Fitting a nanobody to a Corynebacterium thioesterase-domain protein

The surface we are looking at is a stretch of beta strands, bordered by loops and some helix, where small hydrophobic side chains lie among polar and charged ones. It belongs to a thioesterase domain-containing protein from Corynebacterium, and the binder covering it is a nanobody. Everything I say about binding rests on computed structures and interface assessments, with no experiment behind it.

Here is the target: MGKKGKLDALLEASVENGFDSSLNLNYVSVEQDEVRAAITIDSSLWQPAGIVHGGVFCSIVESVASAGATAWVLENSTERAFVGIANTTDFFRSVRDGGLTAIGRPLHQGRRTQVWSVEVFARDILVARGTLRGQNIRRG

And here is the starting nanobody: QVQLVESGGGLVQAGGSLRLSCAASGSLASYSVVGWYRQAPGKQRELVAAILIDGTTYYADSVKGRFTLSRDNAKNTVYLQMNSLKPEDTAVYYCNVRYKSSYWGQGTQVTVSS

In silico complex, binder last:
């Protein structure tokens, strides 16, 4: 199993049994320079007023950026792993139902630091965006 | 749990066309991702094209402009129209749907001769 195959298996497991399952998040493509994901909204993602919880958008930013950052590390620095350090997410519109599409792109990919931007859309309308800064740390 | 059956594969000369179909035993409308992957011998399975829950379509760069993905929810079927086929498109093509779990068809062989 090659590097891409190992990444795909880890992400699939996260979607089936990890936190991405709780987000209803499914990856469409994961590359070191772009990540696309789809999120299905159901009531498990709502805050009490019946719109998508702001934390859901923060979590989408974290997952999508971390997936792309990990793809980069696997190709460029196999002795390291990416760990998120700071997540700043802006919320532009409330969303109640339907689907979300997330697109992640790197702003910086260095030996020790990566910064990613993630945009979240509902029906082609930008509803949230965030930046995840993290570090490529040595594996134990 | 959904069953997926691919059809429409075969042998075609370079420059030719094929239309793949994937019939689902249940509704496709609720899946976050519905699409096609392919796997050539000795290679990893790769995404070819997908329709997302919001109707957005995504195509791998290697097939963009040549392949068209469409869906007929009334028939629970997704189609991949493949035009201008090249020998490098030779692979087993798999239908896939995803929502928390991932479901795959058995695959249909596409062979493009030069």
């Amino acid at each position: 199993m090659g590097k891409k195959g190992k990444l795909d298996a880890l992400l699939e497991a996260s979607v089936e049994n990890g936190f991405d399952s709780s987000l209803n998040l499914n990856y469409v493509s994961v590359e070191q320079d772009e990540v696309r994901a789809a999120i299905t909204i159901d009531s498990s993602l709502w805050q009490p007023a019946g719109i998508v919880h702001g934390g859901v958008f923060c979590s989408i930013v974290e997952s999508v950026a971390s997936a792309g950052a990990t793809a980069w590390v696997l190709e460029n620095s196999t002795e390291r792993a990416f760990v998120g350090i700071a997540n700043t997410t802006d919320f532009f519109r409330s969303v109640r139902d339907g689907g979300l599409t997330a697109i992640g792109r790197p702003l910086h990919q260095g030996r020790r630091t990566q910064v990613w931007s993630v945009e979240v859309f509902a029906r082609d309308i930008l509803v949230a965006r965030g930046t995840l800064r993290g570090q490529n740390i040595r594996r134990g | 749990q959904v069953q997926l059956v691919e059809s429409g594969g075969g042998l075609v000369q370079a420059g030719g066309s094929l239309r793949l179909s994937c019939a689902a035993s249940g509704s496709l409308a609720s899946y976050s991702v519905v699409g096609w992957y392919r796997q050539a011998p000795g290679k990893q399975r790769e995404l070819v094209a997908a329709i997302l829950i919001d109707g957005t379509t995504y195509y791998a760069d290697s097939v963009k402009g040549r392949f068209t993905l469409s869906r007929d929810n009334a028939k629970n079927t997704v189609y991949l129209q493949m035009n201008s086929l090249k020998p490098e498109d030779t692979a087993v093509y798999y239908c896939n749907v995803r929502y928390k779990s991932s479901y795959w068809g058995q695959g249909t062989q596409v062979t493009v001769s030069s």

Numbering runs sequentially along each chain, without an antibody scheme. At each step, a script makes one or two swaps in the parent, the best design so far.

We begin with S30A in the binder's CDR1 loop and K100G in CDR3. Ser30 only grazes target Thr40, while Lys100 hydrogen-bonds to target Asn24. The pair is predicted to be severely damaging, and we keep the parent. No reliable placement emerges for this variant. Glycine may cost a bond and loosen the loop, but we cannot separate the two swaps.

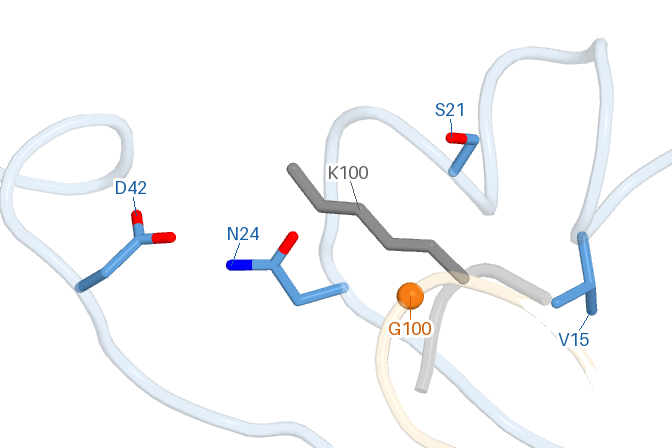
K100G is laid onto the parent's pose, with the old side chain gray, the new residue orange, and target Val15, Ser21, Asn24 and Asp42 blue. Throughout, dashed lines are the polar contacts of just the one model drawn; some don't hold up in repeat predictions, and the text doesn't count them.

Next comes Y58Q in CDR2, where the tyrosine rests against target Val28 and Arg36. The modelled interaction gets stronger, and this becomes the parent. Glutamine gives up Val28 but stays against Arg36 and hydrogen-bonds to it. An amide oxygen is a good acceptor for arginine, which probably outweighs the lost packing.

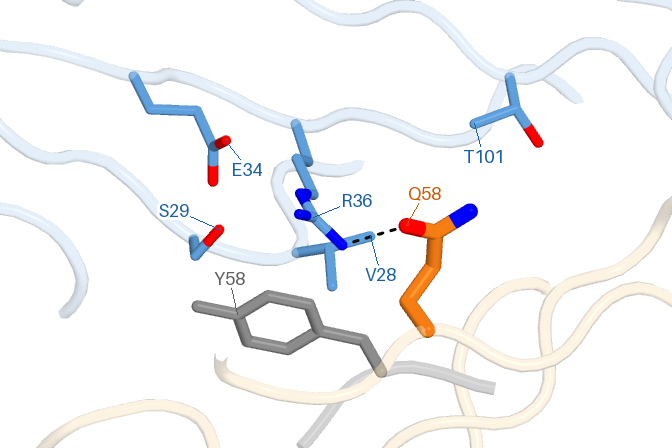
Y58Q is shown with target Val28, Ser29, Glu34, Arg36 and Thr101.

Now consider Y99M in CDR3. In the starting design, this tyrosine lies against target Asn24 and Thr40. The modelled interaction gets much weaker, so tyrosine stays. The variant has no trustworthy pose from which to read contacts. Perhaps flexible methionine cannot replace a rigid ring with a polar tip.

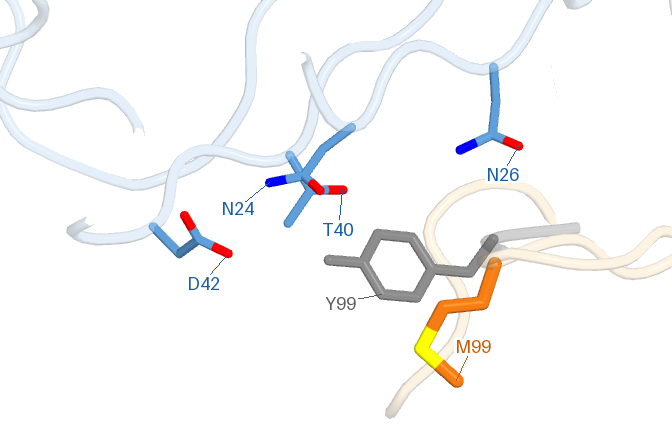
Y99M is shown with target Asn24, Asn26, Thr40 and Asp42.

G55E adds a side chain in CDR2, where glycine has no consistent contact with the target. The swap is predicted to be advantageous, and we carry it forward. The glutamate just brushes target Arg123, and binder Val33 now meets target Val28. Attraction between opposite charges is a plausible reason, though the direct contact is faint.

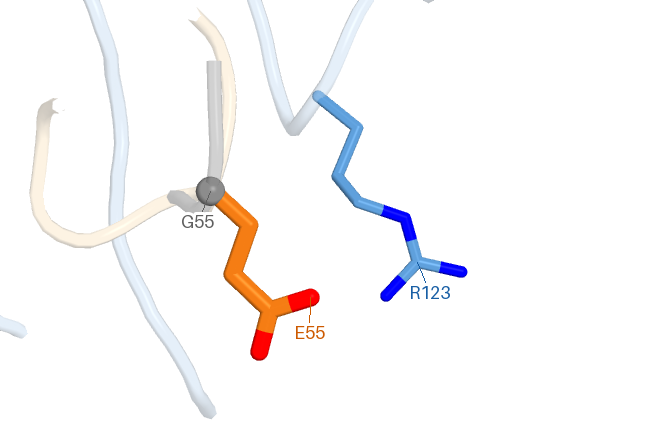
G55E is shown with target Arg123.

The next step pairs Y59D in CDR2 with S101N in CDR3. Tyr59 hydrogen-bonds through its backbone to target Arg36, and Ser101 hardly reaches target Glu16. Together they weaken the modelled interaction, and neither is kept. Both contacts survive, but binder Ile53 loses its packing against target Gly99, as does binder Asp54 against target Arg123. CDR2 may have been nudged, though we cannot say by which swap.

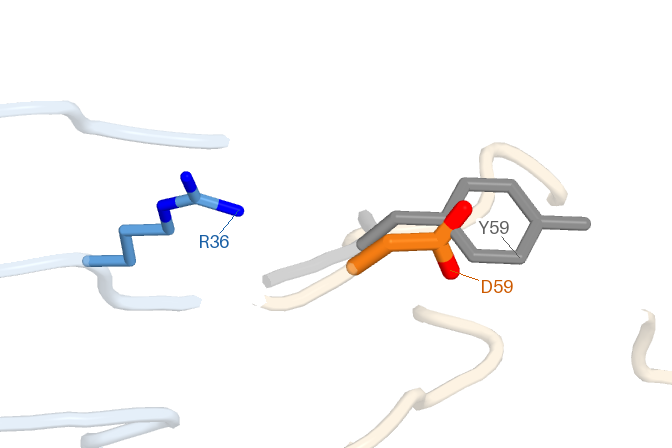
Y59D is shown with target Arg36.

L52V and T56D arrive together in CDR2. Leu52 nestles among target Val28, Ala38 and Thr101, while Thr56 leans on target Arg123. This combination is predicted to be damaging, and the parent stands. The shorter valine reaches only Ala38, and the new aspartate sits near the like charge of target Asp124. Binder Asp54 also trades its hydrogen bond to Thr101 for one to the backbone of target Gly99. Lost packing and repulsion could both contribute.

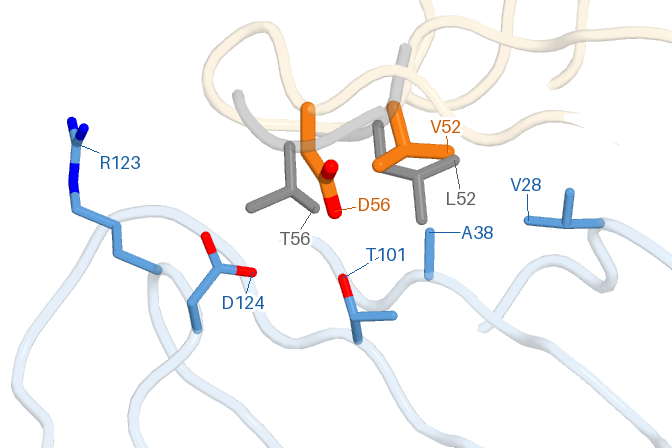
L52V and T56D are shown with target Val28, Ala38, Thr101, Arg123 and Asp124.

What about D54N? This CDR2 aspartate touches target Gly99 and Arg123, and hydrogen-bonds to target Thr101 and the Arg123 backbone. The modelled interaction becomes far weaker, and we discard the swap. Asparagine still bonds to Thr101 and touches Arg123, but the backbone bond disappears, as does the bond from binder Tyr59 to target Arg36. The two side chains are similar in size, so the carboxylate itself seems to matter.

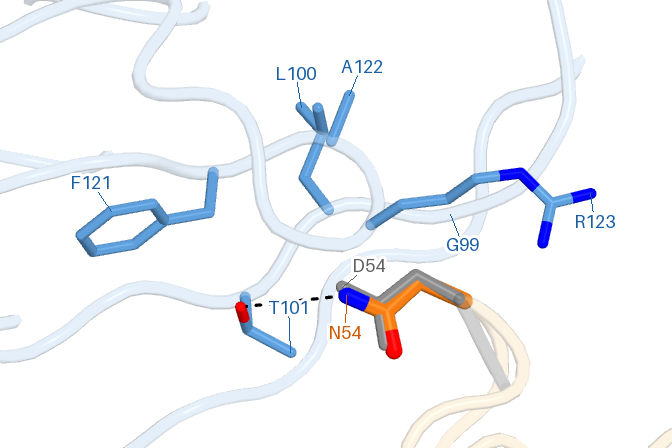
D54N is shown with target Gly99, Leu100, Thr101 and Arg123.

D54Y replaces the same aspartate, with its bonds to target Thr101 and Arg123, with an aromatic residue. The swap is predicted to be very damaging, so Asp54 remains. Tyrosine lies against target Gly98 and Gly99 and makes neither bond, while binder Leu52 leaves Thr101 and binder Thr56 leaves Arg123. Bulk apparently cannot stand in for the carboxylate.

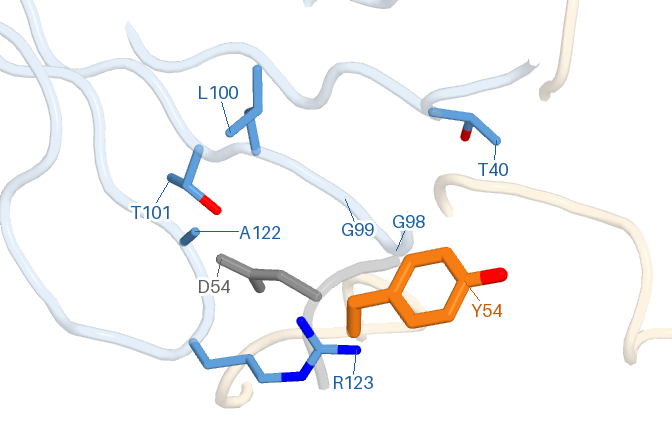
D54Y is shown with target Gly98, Gly99, Thr101 and Arg123.

With L52F, we return to the binder leucine that touches target Val28, Ala38 and Thr101. The modelled interaction gets weaker, and leucine is retained. The nanobody adopts a different pose, with phenylalanine against target Leu11, Asn26, Val28 and Ala38, and away from Thr101. The ring probably does not fit the original arrangement.

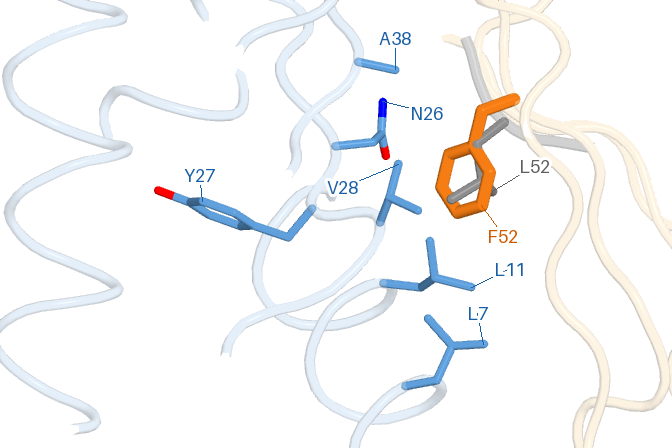
L52F is shown with target Leu11, Asn26, Val28 and Ala38, with the parent laid onto the new pose.

L52I changes only the branching of that leucine, which spans target Val28, Ala38 and Thr101. The result is a much weaker modelled interaction, and the parent is unchanged. Isoleucine holds Val28 and Ala38 but misses Thr101, and binder Asp54 loses its bond there too. Valine and phenylalanine also miss Thr101, suggesting that leucine's particular shape helps seat CDR2.

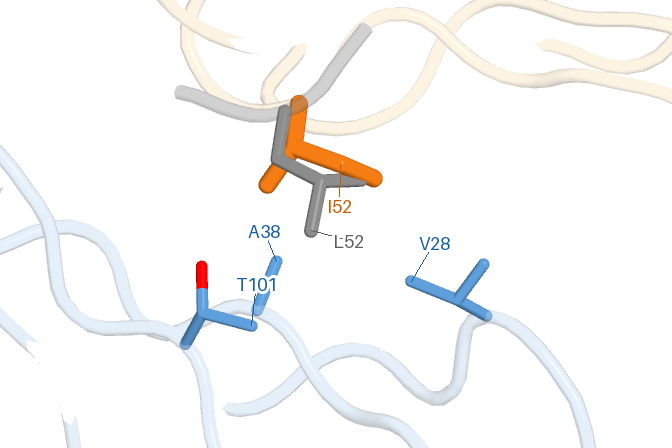
L52I is shown with target Val28, Ala38 and Thr101.

Now A50V is combined with D54Y, both in CDR2. Ala50 skims target Val28, and Asp54 bonds to target Thr101 and the Arg123 backbone. The pair is predicted to be highly damaging and is dropped. Valine still only skims Val28, tyrosine rests on target Gly98, and the pose shifts. D54Y alone has a similar predicted cost, so valine appears to offer no rescue.

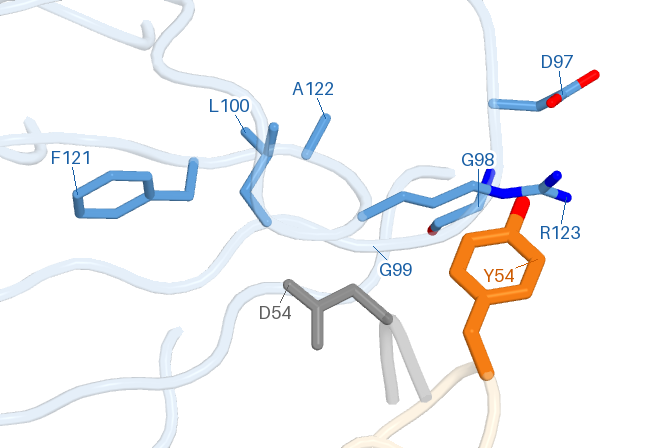
D54Y is shown with target Asp97, Gly98, Gly99 and Arg123.

In CDR3, S101R replaces the serine that lightly touches target Glu16. It is predicted to be tolerated, with essentially no change, and we stay with the parent. Arginine makes the same glancing contact. Opposite charges seem to gain little at this edge of the interface.

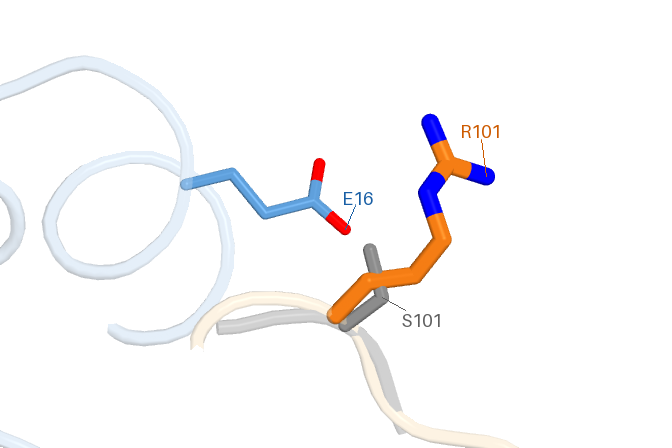
S101R is shown with target Glu16.

T56K puts a positive charge in CDR2, where threonine sits against target Arg123. The modelled interaction weakens sharply, and threonine stays. Lysine does form a salt bridge with target Asp124, but its position no longer packs against Arg123, and binder Val33, Leu52 and Asp54 each lose some packing. Aspartate here also gave up Arg123, so the local fit may matter more than either charge.

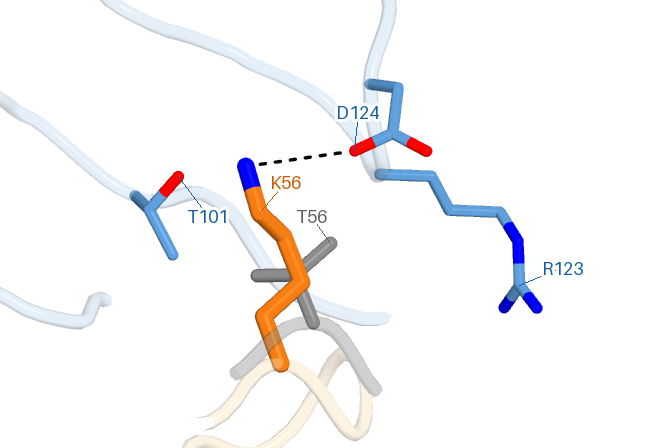
T56K is shown with target Thr101, Arg123 and Asp124.

Y59W enlarges the CDR2 residue whose backbone hydrogen-bonds to target Arg36. Here the modelled interaction strengthens, giving us a new parent. Tryptophan keeps that backbone bond, while binder Ile53 comes away from target Gly99. These contacts do not explain the gain.

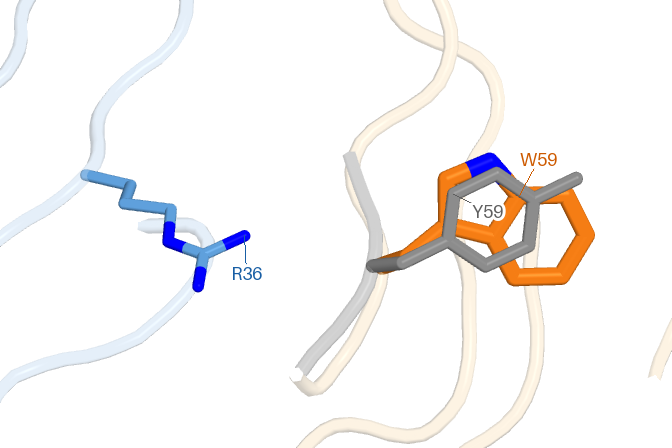
Y59W is shown with target Arg36.

Y99R revisits the CDR3 tyrosine, which in this parent hydrogen-bonds to target Asn24 and rests on target Thr40. The swap is predicted to be strongly damaging, and we leave it behind. Arginine makes neither contact, bonding instead through its backbone to target Asn26. Neighbouring binder Lys100 loses its own backbone bond to Asn26 and its contact with target Ser21. As with methionine, a flexible chain seems a poor substitute for the ring.

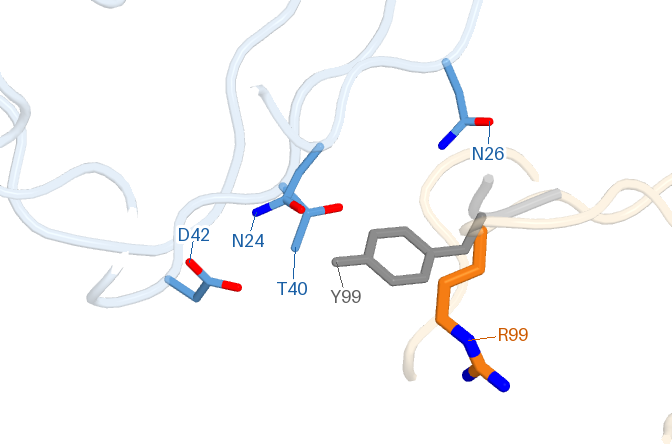
Y99R is shown with target Asn24, Asn26, Thr40 and Asp42.

Take I53A in CDR2 together with R98K in CDR3. Ile53 touches target Thr40, while Arg98 lies along target Asn26 and hydrogen-bonds to the backbone of target Tyr27. The pair is predicted to be advantageous, and both are kept. Alanine still touches Thr40, lysine retains Asn26 without the Tyr27 bond, and binder Asp54 gains contact with target Leu100. A smaller neighbour may let Asp54 settle closer, but neither swap can be credited alone.

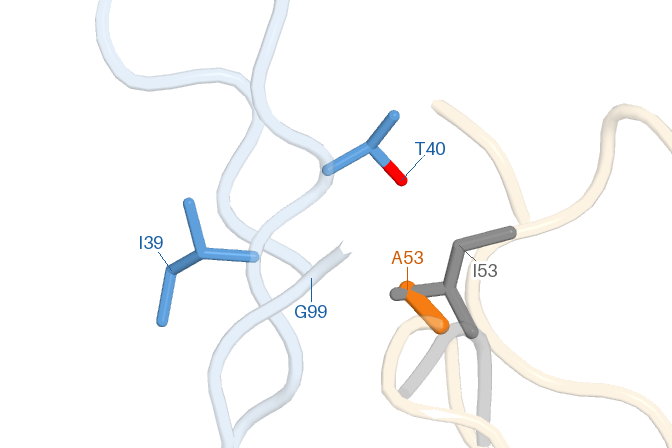
I53A is shown with target Ile39, Thr40 and Gly99.

That gives us the best design overall, carrying I53A, G55E, Y58Q, Y59W and R98K. Its modelled interaction is much stronger than that of the starting nanobody, and its interface is confidently predicted.

Here is its sequence: QVQLVESGGGLVQAGGSLRLSCAASGSLASYSVVGWYRQAPGKQRELVAAILADETTQWADSVKGRFTLSRDNAKNTVYLQMNSLKPEDTAVYYCNVKYKSSYWGQGTQVTVSS

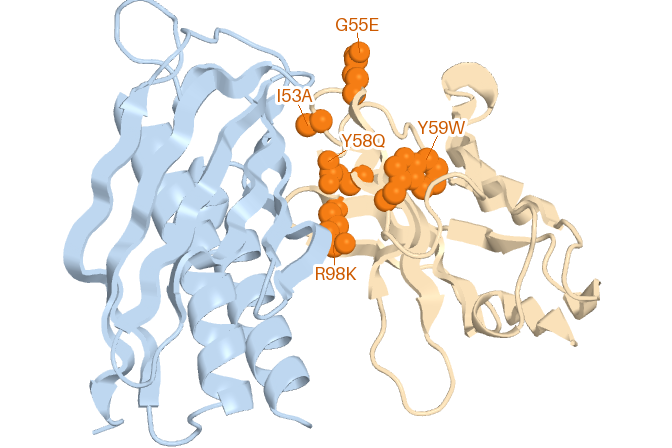
The whole final complex has the target in pale blue and the binder in pale orange, with side chains that differ from the start as orange spheres.

So what does this target want? In CDR2, the predictions favor leucine at binder position 52, spanning target Val28, Ala38 and Thr101, and aspartate at 54, bonding to target Thr101 and the Arg123 backbone. Beside that arginine they favor the binder's compact Thr56 and acidic Glu55, which forms a salt bridge with it in the final model. Target Arg36 suits a hydrogen-bonding glutamine at binder position 58, and also bonds to the backbone at 59, where tryptophan is favored for unclear reasons.

In CDR3, the predictions favor keeping Tyr99 against target Thr40 and, less certainly, Lys100, which ends up bonding to target Ser21, Asn24 and Asn26. Binder Ala53 and Lys98 are supported only as a pair. Around these positions, binder Ser32 bonds to target Thr40, while binder Val33, Tyr37 and Leu47 gather at target Val28.

The predictions argue against reshaping binder Leu52, removing the carboxylate of Asp54, putting a charge in place of Thr56, or trading Tyr99 for a flexible chain. They favor adding polar partners for the target's arginines while preserving the close fit of CDR2, since even a new salt bridge can accompany weaker predicted binding when the surrounding packing is lost.